Fitting an antibody to the loops of a Bacteroidota protein

A site made mostly of loops poses a mixed chemical problem: backbone groups and polar side chains must be compensated for the water they lose, while neighbouring rings and hydrophobic groups offer surfaces to cover. The target here, a secretion system C-terminal sorting domain-containing protein from Bacteroidota, presents such a site to an antibody Fv. All structures and binding effects below are computed rather than measured, and may be mistaken.

The target sequence is: MLRFGTEIVNFIQNNNIMKQKLLFLFFLISSFVFSQTTHQYPWNMQSTNQTINIEIGDTVVWTWGSGTHNLISTGGVESFDSGYHGTGHVFSHTFNLVGSTTFTCSPHASMYGVVNVTDPLSVNDYNIIQLDVYPNPAFDIVNIKLNTLNEDADLEIYNMLGKVVMKKSYDLNAESLSIDISEFATGVYILKVSNSESTSYKRFIKK

The starting antibody is: VH: DVQLQESGPSLVKPSQTLSLTCSVTGDSITSDDWSWIRKFPGNRLEYMGFVSVDGSGNYNPSLKSRISITRDTSKNQYYLDLNSVTTEDTATYYCANNQLEYWGQGTLVTVSA VL: DIVLTQSPATLSVTPGNSVSLSCRASQSISDHLHWYQQKSHESPRLLIKYASTRESGIPSRFSGSGSGTDFTLSINSVETEDFGMYFCQQSRRMPWTFGGGTKLEIK

Predicted complex (target, then binder):
Amino acid sequence: MLRFGTEIVNFIQNNNIMKQKLLFLFFLISSFVFSQTTHQYPWNMQSTNQTINIEIGDTVVWTWGSGTHNLISTGGVESFDSGYHGTGHVFSHTFNLVGSTTFTCSPHASMYGVVNVTDPLSVNDYNIIQLDVYPNPAFDIVNIKLNTLNEDADLEIYNMLGKVVMKKSYDLNAESLSIDISEFATGVYILKVSNSESTSYKRFIKK
Amino acid sequence: DVQLQESGPSLVKPSQTLSLTCSVTGDSITSDDWSWIRKFPGNRLEYMGFVSVDGSGNYNPSLKSRISITRDTSKNQYYLDLNSVTTEDTATYYCANNQLEYWGQGTLVTVSA
Amino acid sequence: DIVLTQSPATLSVTPGNSVSLSCRASQSISDHLHWYQQKSHESPRLLIKYASTRESGIPSRFSGSGSGTDFTLSINSVETEDFGMYFCQQSRRMPWTFGGGTKLEIK
């Protein structure tokens, strides 16, 4: 009935784990804040279709040219309003949400723009190998189509036993690739295409 | 300090052009936008438009192509021209700075045959 | 155009009492709402800018509040020099527009 010592040890251990988790969280927060960048833009009667592309956590700083202007968000993921100010005013906003925010000067229809915020840690669809194999089923030839890549890729074909039956390098200068499979036994095959960053698989049937 | 004063005729005939001058002292008209506002009988206020810092005119769509707001930087003056007036354009006309902080005293313009 | 609806149209008050004037916008204007006073034979006078910021030289008995579509001008302990017309004005979208006004008169 006396589990009192176990509960004390568990409390002490949980307290130490909490301190370690809190320290790790502070480390992560510090690393995140370290990557911020500030972007400078004018805000004047020539600020037409001002297109600003930044990363999450970045700050945009606008500096007023001549005249009286406001800078107010008109749609999108963030909200801000500078109020009306004269020449030389400085307004800044730190963007913490992925997406777009449009903005304008209310009395000056020619003054408008958009801030597009991306997160470089979550975007890698440009590096994904998009692989297609046709015809499927195939008889004597299988055609391989890849998206545009930024490096050479390795092609391997496996049979159902996991044995590699073909290896080939895909050259960035090649437009398409056809593989002679007339000597392959009838069955199911797996095509693997890989580079330094990603791997894709496609199954095809040889008849 | 900034002062604005309207001047022009107090009586205009229908179909003519109403022309007013705003004289600005205490600030340069080239550094900001400058507005015209009118107040109808019955206390309805209408923002008419402004001349922008770049010299371009910007107008309330309700006035369509009848309105022109221009400036003469050498005289530190800006102007209202309202074409093809009718009796419905009878109002007290005010000039004002961009933020409507400083107003002229207003000038009553009557449109009557 | 953004319509500003002021109420009441007329407000009678004994000096020393407090009053509130209403302005309602037909769509959100954030805090881009300004209040003006116009006495007989005078030009409009800016009282409150951006819903709640008192203009320099305006007595502290005037205050403004609100955001979005509903705005209030409050006058604590009304004085005889306060009677006249009160207008709200929005600067969120061109054309800028004014409310129809509230007449404050001494009871």

Numbering runs sequentially along each chain, and antibody residues are marked heavy-chain or light-chain. Initially, the heavy chain faces target Met45, Gly67, Thr68, Pro107 and His108, while the light chain gathers around target Asp81, Tyr84 and Pro107.

The first round makes light-chain Y50E, replacing a tyrosine that lies against target Tyr84 and hydrogen-bonds to its backbone. Upon this edit, the complex is predicted to form far more readily, and the edit is carried forward. The glutamate only grazes target Tyr84, while light-chain Trp96 gains contact with target Ser106. These contacts do not explain so large a gain.

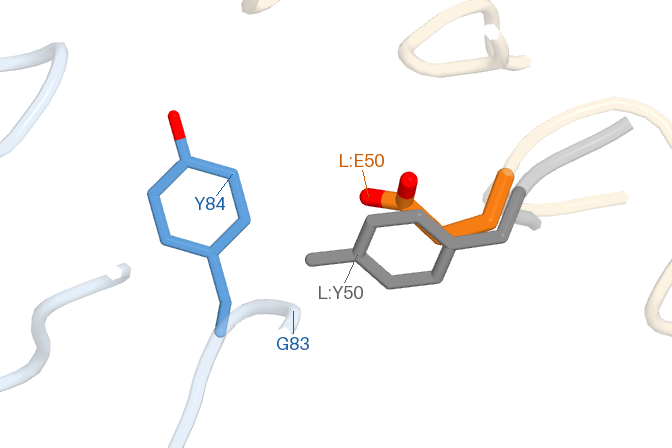
Light-chain Y50E beside target Gly83 and Tyr84, with the old side chain gray, the new one orange and target residues blue. Dashes in these pictures mark polar contacts in a single prediction; only those that persist from model to model count as bonds in the text.

The second round combines light-chain H32N, E50Y and W96F. The histidine hydrogen-bonds to target Asp81 and rests on Tyr84, the glutamate grazes Tyr84, and the tryptophan covers target Ser106 and Pro107. With these edits, predicted binding improves, giving a new best design so far. The pose shifts: the restored tyrosine hydrogen-bonds to target His85 and the Tyr84 backbone, the phenylalanine meets Tyr84, and the asparagine makes only glancing contacts. Heavy-chain Asp33 trades its bond to target His108 for one to the Thr68 backbone. The new pose may suit tyrosine better than the original does, although no edit is isolated.

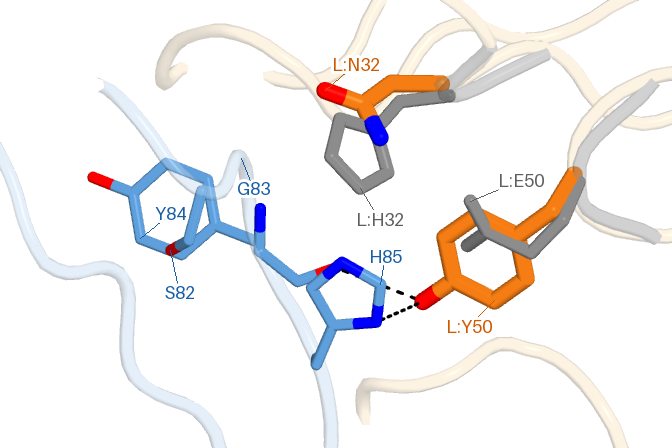
Light-chain H32N and E50Y near target Ser82 to His85, with the old binder laid onto the new pose.

Next come heavy-chain D32S and light-chain N32S and S91A. The aspartate brushes target Gly67, the asparagine brushes Ser82, Gly83 and His85, and the serine bonds backbone to backbone with target Tyr84. With these introduced, predicted affinity falls sharply below the best design so far. The backbone bond survives, but heavy-chain Ser32 has no stable contact and heavy-chain Gln99 leaves target His85. Such modest changes hardly account for the loss.

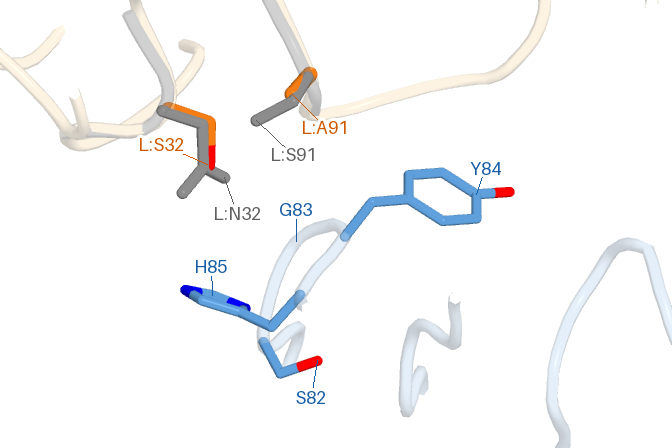
Light-chain S91A and N32S beside target Ser82 to His85.

The fourth round joins heavy-chain S52T to light-chain S91L, R93Y and F96Y. In that order, the old residues hydrogen-bond to target His108, bond to the Tyr84 backbone, form a salt bridge with Asp81 and lie against Tyr84. Upon these edits, the complex is expected to form far less readily. The His108 bond and the salt bridge disappear, and heavy-chain Asp33 releases target Gly67 and Thr68. Any of these losses could contribute.

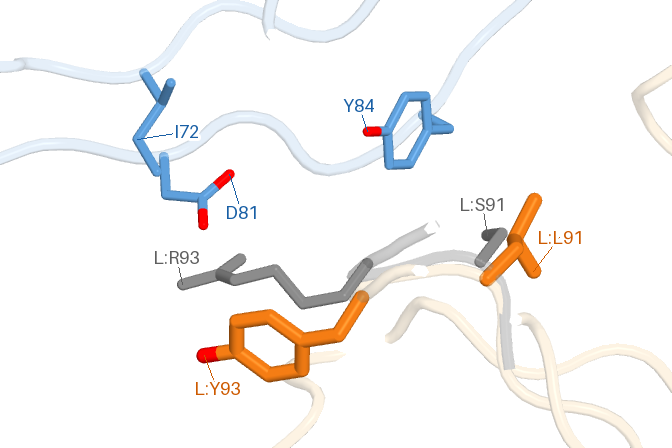
Light-chain S91L and R93Y with target Ile72, Asp81 and Tyr84.

Heavy-chain D33F, D54R and N98Q follow. Heavy-chain Asp33 and Asn98 both hydrogen-bond to target Thr68, and heavy-chain Asp54 touches target Met45. As for this combination, modelled binding suffers greatly. No reliable pose emerges, so the new contacts are unknown. A phenyl ring cannot reproduce the aspartate's hydrogen bonds, which is one possible cause.

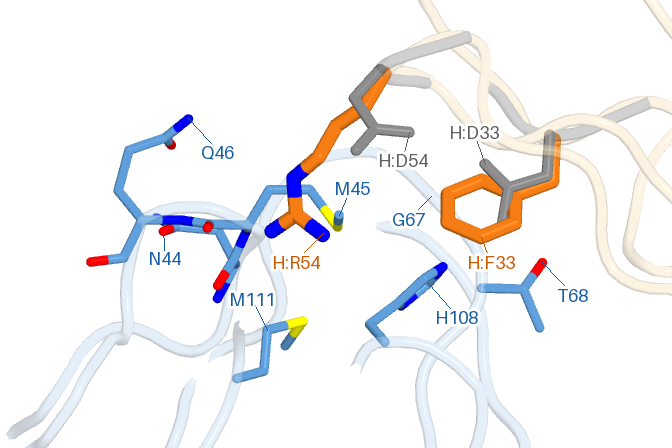
Heavy-chain D33F and D54R laid onto the earlier pose, near target Met45, Gly67, Thr68 and His108.

The sixth round makes heavy-chain S31R and D33W with light-chain S91Q and R93P. The heavy-chain serine skims target Ser66, Gly67 and Thr87, and the aspartate holds Thr68; the light-chain serine bonds to the target Tyr84 backbone, and the arginine pairs with Asp81. With these introduced, computed affinity drops steeply. Again the antibody cannot be placed with confidence. Losing the partners of target Thr68 and Asp81 may matter, as may proline's constraint on the loop.

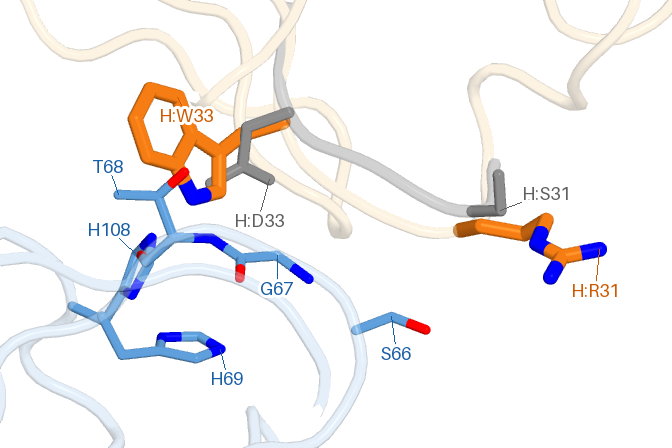
Heavy-chain D33W and S31R laid onto the earlier pose, near target Ser66 to His69 and His108.

The seventh round, still built on the second, makes heavy-chain V53L, N58H and Q99L with light-chain R92K. The valine touches target Met45 and Ser66, the asparagine touches Pro107, the glutamine bonds to Thr68 while resting on His85 and Gly86, and the arginine forms a salt bridge with Asp81. Upon these edits, the complex is predicted to form more readily, and all are carried forward. Heavy-chain Leu53 additionally reaches target Gly67, heavy-chain His58 hydrogen-bonds to the target Pro107 backbone, and heavy-chain Leu99 lies across target Thr68 and His85. The lysine retains a bond to the target Asp81 backbone, without the salt bridge. Nonpolar packing and the new hydrogen bond plausibly outweigh the polar contacts surrendered.

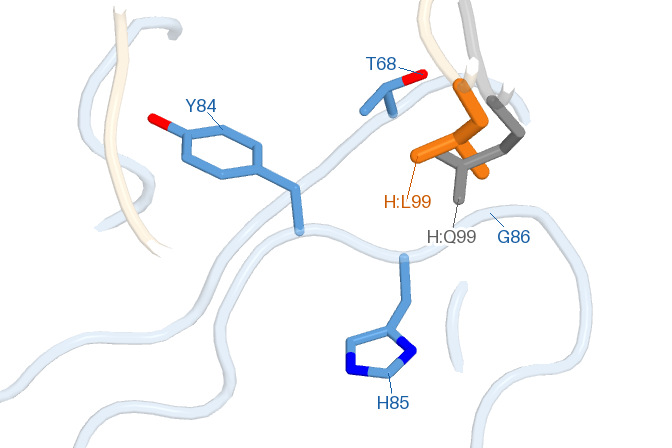
Heavy-chain Q99L among target Thr68, Tyr84, His85 and Gly86.

The next round tests heavy-chain L53T with light-chain S91Q, R93N and M94F. The leucine covers target Met45, Ser66 and Gly67, the serine and methionine engage Tyr84, and the arginine pairs with Asp81. For this set, predicted binding suffers badly against the new best design so far. The threonine exchanges packing for a hydrogen bond to target His108, the salt bridge goes, and the phenylalanine scarcely reaches target Tyr84. Heavy-chain Asp33 also loses its bond to the target Thr68 backbone, so the damage is probably distributed.

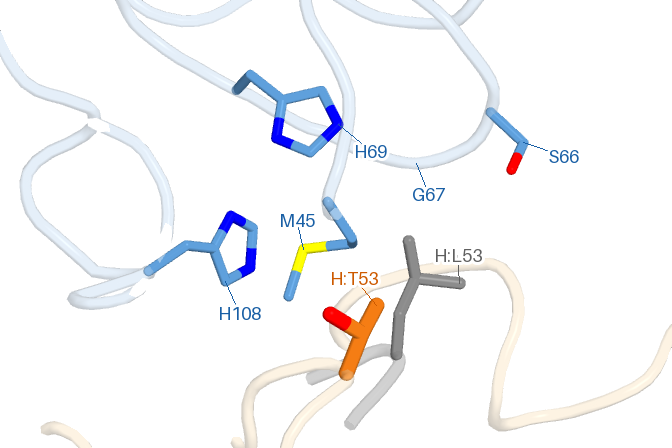
Heavy-chain L53T with target Met45, Ser66, Gly67, His69 and His108.

The ninth round makes heavy-chain S31A and light-chain Y50R, S91D and R93E. Respectively, the old residues skim target Ser66 and Gly67, hydrogen-bond to Tyr84 and His85, bond to the Tyr84 backbone, and pair with Asp81. With these introduced, expected affinity falls a long way. Light-chain Arg50 only brushes target His85 and His89, and the salt bridge is absent. The added carboxylates may also be repelled by target Asp81.

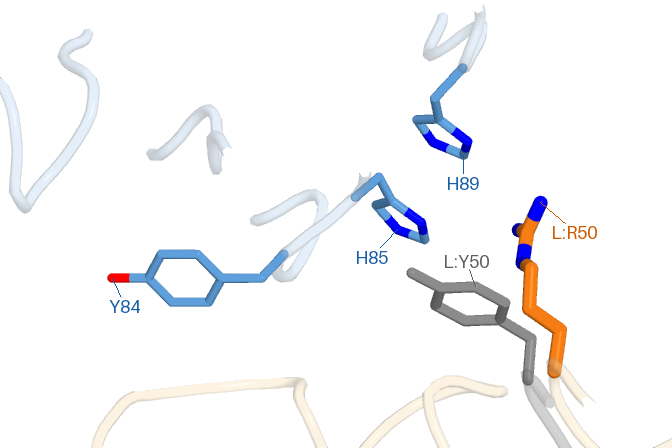
Light-chain Y50R beside target Tyr84, His85 and His89.

Heavy-chain L99V is then combined with light-chain K92R and M94D. The leucine spans target Thr68 and His85, the lysine bonds to the Asp81 backbone, and the methionine rests on Tyr84. Upon these edits, the modelled complex forms less readily. The arginine regains its salt bridge and the aspartate hydrogen-bonds to target Tyr84, but the valine no longer reaches His85. The added polar contacts apparently fail to repay the lost packing or the cost of dehydrating a carboxylate.

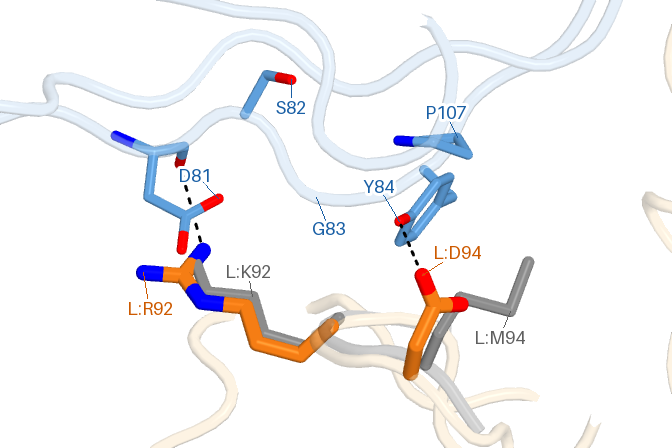
Light-chain K92R and M94D with target Asp81 to Tyr84 and Pro107.

The eleventh round makes only heavy-chain D32G, removing a side chain that grazes target Gly67 and Thr68. Here predicted binding is essentially unaffected, and the edit is not kept. The glycine has no persistent contact, while heavy-chain Asp33 gains a hydrogen bond to target Thr68. The removed side chain seems dispensable, which suggests that the third round's loss arises from its light-chain edits.

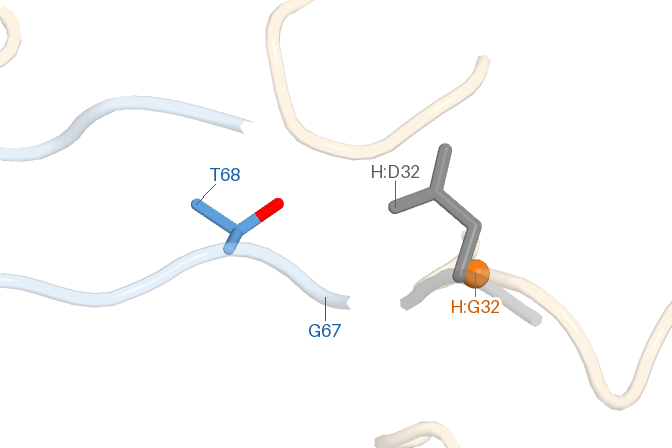
Heavy-chain D32G beside target Gly67 and Thr68.

Light-chain M94I, also alone, replaces the methionine lying against target Tyr84. With isoleucine introduced, computed affinity holds about steady, and the best design so far stands. The isoleucine meets the same residue, suggesting that either hydrophobic side chain can supply this contact.

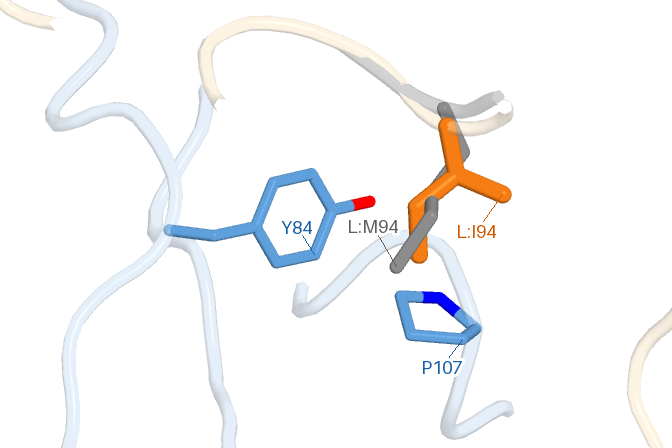
Light-chain M94I with target Tyr84 and Pro107.

The thirteenth round makes light-chain Y50K, M94G and F96Y. All three old residues engage target Tyr84, and the tyrosine also bonds to His85. Upon these edits, the complex is predicted to form far less readily. The lysine touches target His85 without hydrogen bonding, the glycine offers Tyr84 almost nothing, and the new tyrosine preserves the phenylalanine's contact. Heavy-chain Asp33 loses its bond to the target Thr68 backbone. A looser hold on both loops is the likely cause.

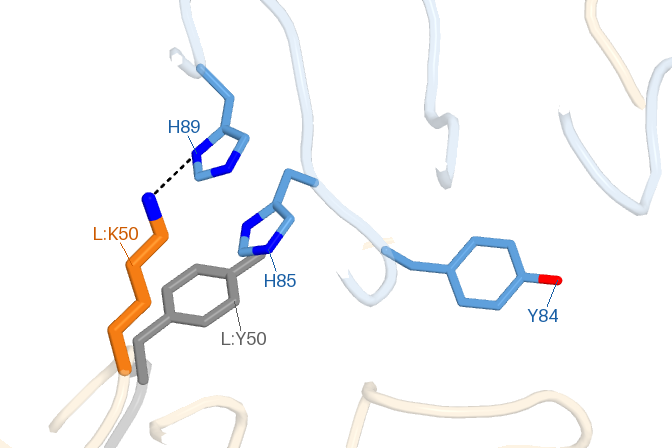
Light-chain Y50K beside target Tyr84, His85 and His89.

Heavy-chain L99W next changes only the leucine spanning target Thr68 and His85. In this case, modelled binding suffers severely. The tryptophan lies on target His85 and Gly86 and gives up Thr68. The indole is probably too bulky to sit between the two loops as leucine does.

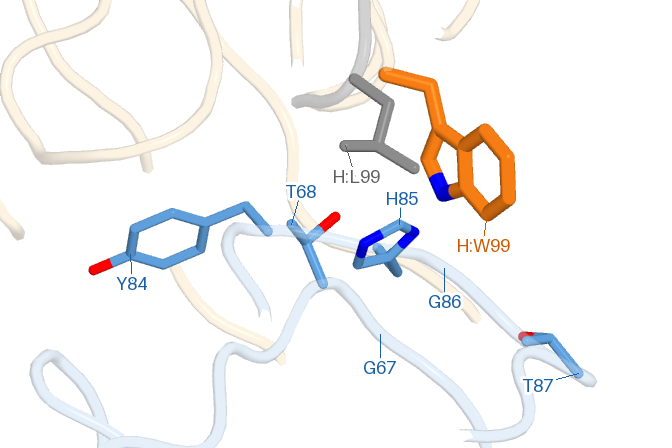
Heavy-chain L99W with target Gly67, Thr68 and Tyr84 to Thr87.

Another round combines heavy-chain S31H, D33R and L53V with light-chain Y50L. The serine skims target Ser66 and Gly67, the aspartate bonds to the Thr68 backbone, the leucine covers Met45, Ser66 and Gly67, and the tyrosine bonds to Tyr84 and His85. With these introduced, predicted affinity falls sharply, and no dependable pose is found. Every variant placing a large residue at heavy-chain position 33 shares this result, which implicates that edit without isolating it.

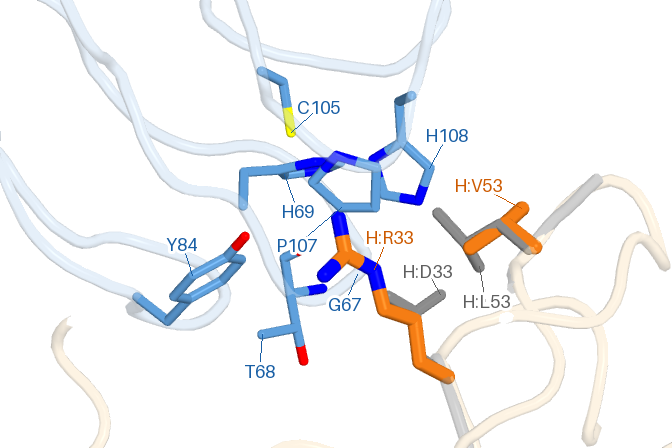
Heavy-chain D33R and L53V laid onto the earlier pose, near target Gly67, Thr68, Pro107 and His108.

Light-chain S52T alters a serine with no lasting target contact. Upon this edit, the complex is expected to form about as readily, and the serine is retained. The threonine likewise stays clear of the target, presumably leaving its extra methyl group little to affect.

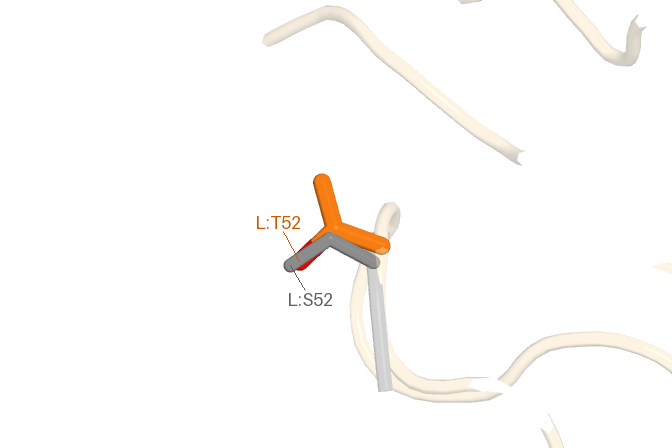
Light-chain S52T, with no target residue close enough to be drawn.

The best design overall comes from the seventh round, with a confidently modelled interface and far better predicted binding than the start. It carries heavy-chain V53L, N58H and Q99L and light-chain H32N, R92K and W96F, with light-chain position 50 returned to tyrosine.

Its sequence is: VH: DVQLQESGPSLVKPSQTLSLTCSVTGDSITSDDWSWIRKFPGNRLEYMGFVSLDGSGHYNPSLKSRISITRDTSKNQYYLDLNSVTTEDTATYYCANNLLEYWGQGTLVTVSA VL: DIVLTQSPATLSVTPGNSVSLSCRASQSISDNLHWYQQKSHESPRLLIKYASTRESGIPSRFSGSGSGTDFTLSINSVETEDFGMYFCQQSKRMPFTFGGGTKLEIK

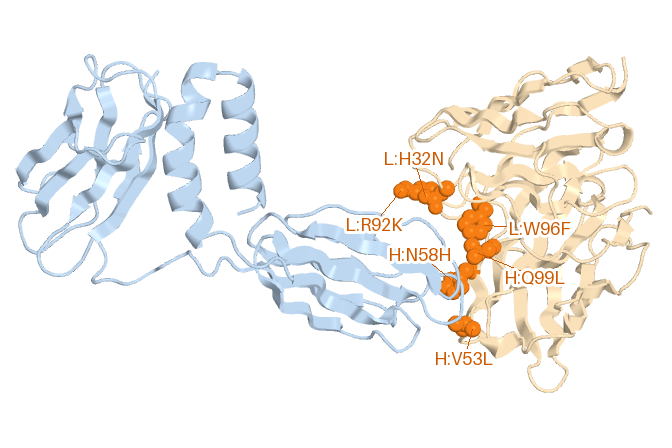
The whole final complex, with the target pale blue, the binder pale orange and side chains that differ from the start as orange spheres.

The predictions favor a binder that hydrogen-bonds to the target's loop backbones and packs moderately sized hydrophobic groups alongside. They favor a short acceptor, heavy-chain Asp33, at target Thr68, with heavy-chain Leu53 over target Met45, Ser66 and Gly67 and heavy-chain Leu99 spanning target Thr68 and His85. Heavy-chain Phe50 and His58 supply rings against target Pro107, the histidine also bonding to its backbone, and heavy-chain Ser52 offers a small hydroxyl to target His108.

In this pose, the favored light-chain residues are Tyr50, bonding to target Tyr84 and His85, and the basic pair Lys92 and Arg93, facing target Asp81. Light-chain Ser91, Phe96 and a methionine or isoleucine at position 94 surround target Tyr84. Heavy-chain position 32 and light-chain position 52 each tolerate the single edit tested.

The predictions argue most directly against tryptophan at heavy-chain position 99. On the weaker evidence of combined edits, they also disfavor bulk at heavy-chain position 33, replacing light-chain Ser91 or Arg93, and exchanging hydrophobic packing at heavy-chain position 53 or light-chain position 94 for a polar contact.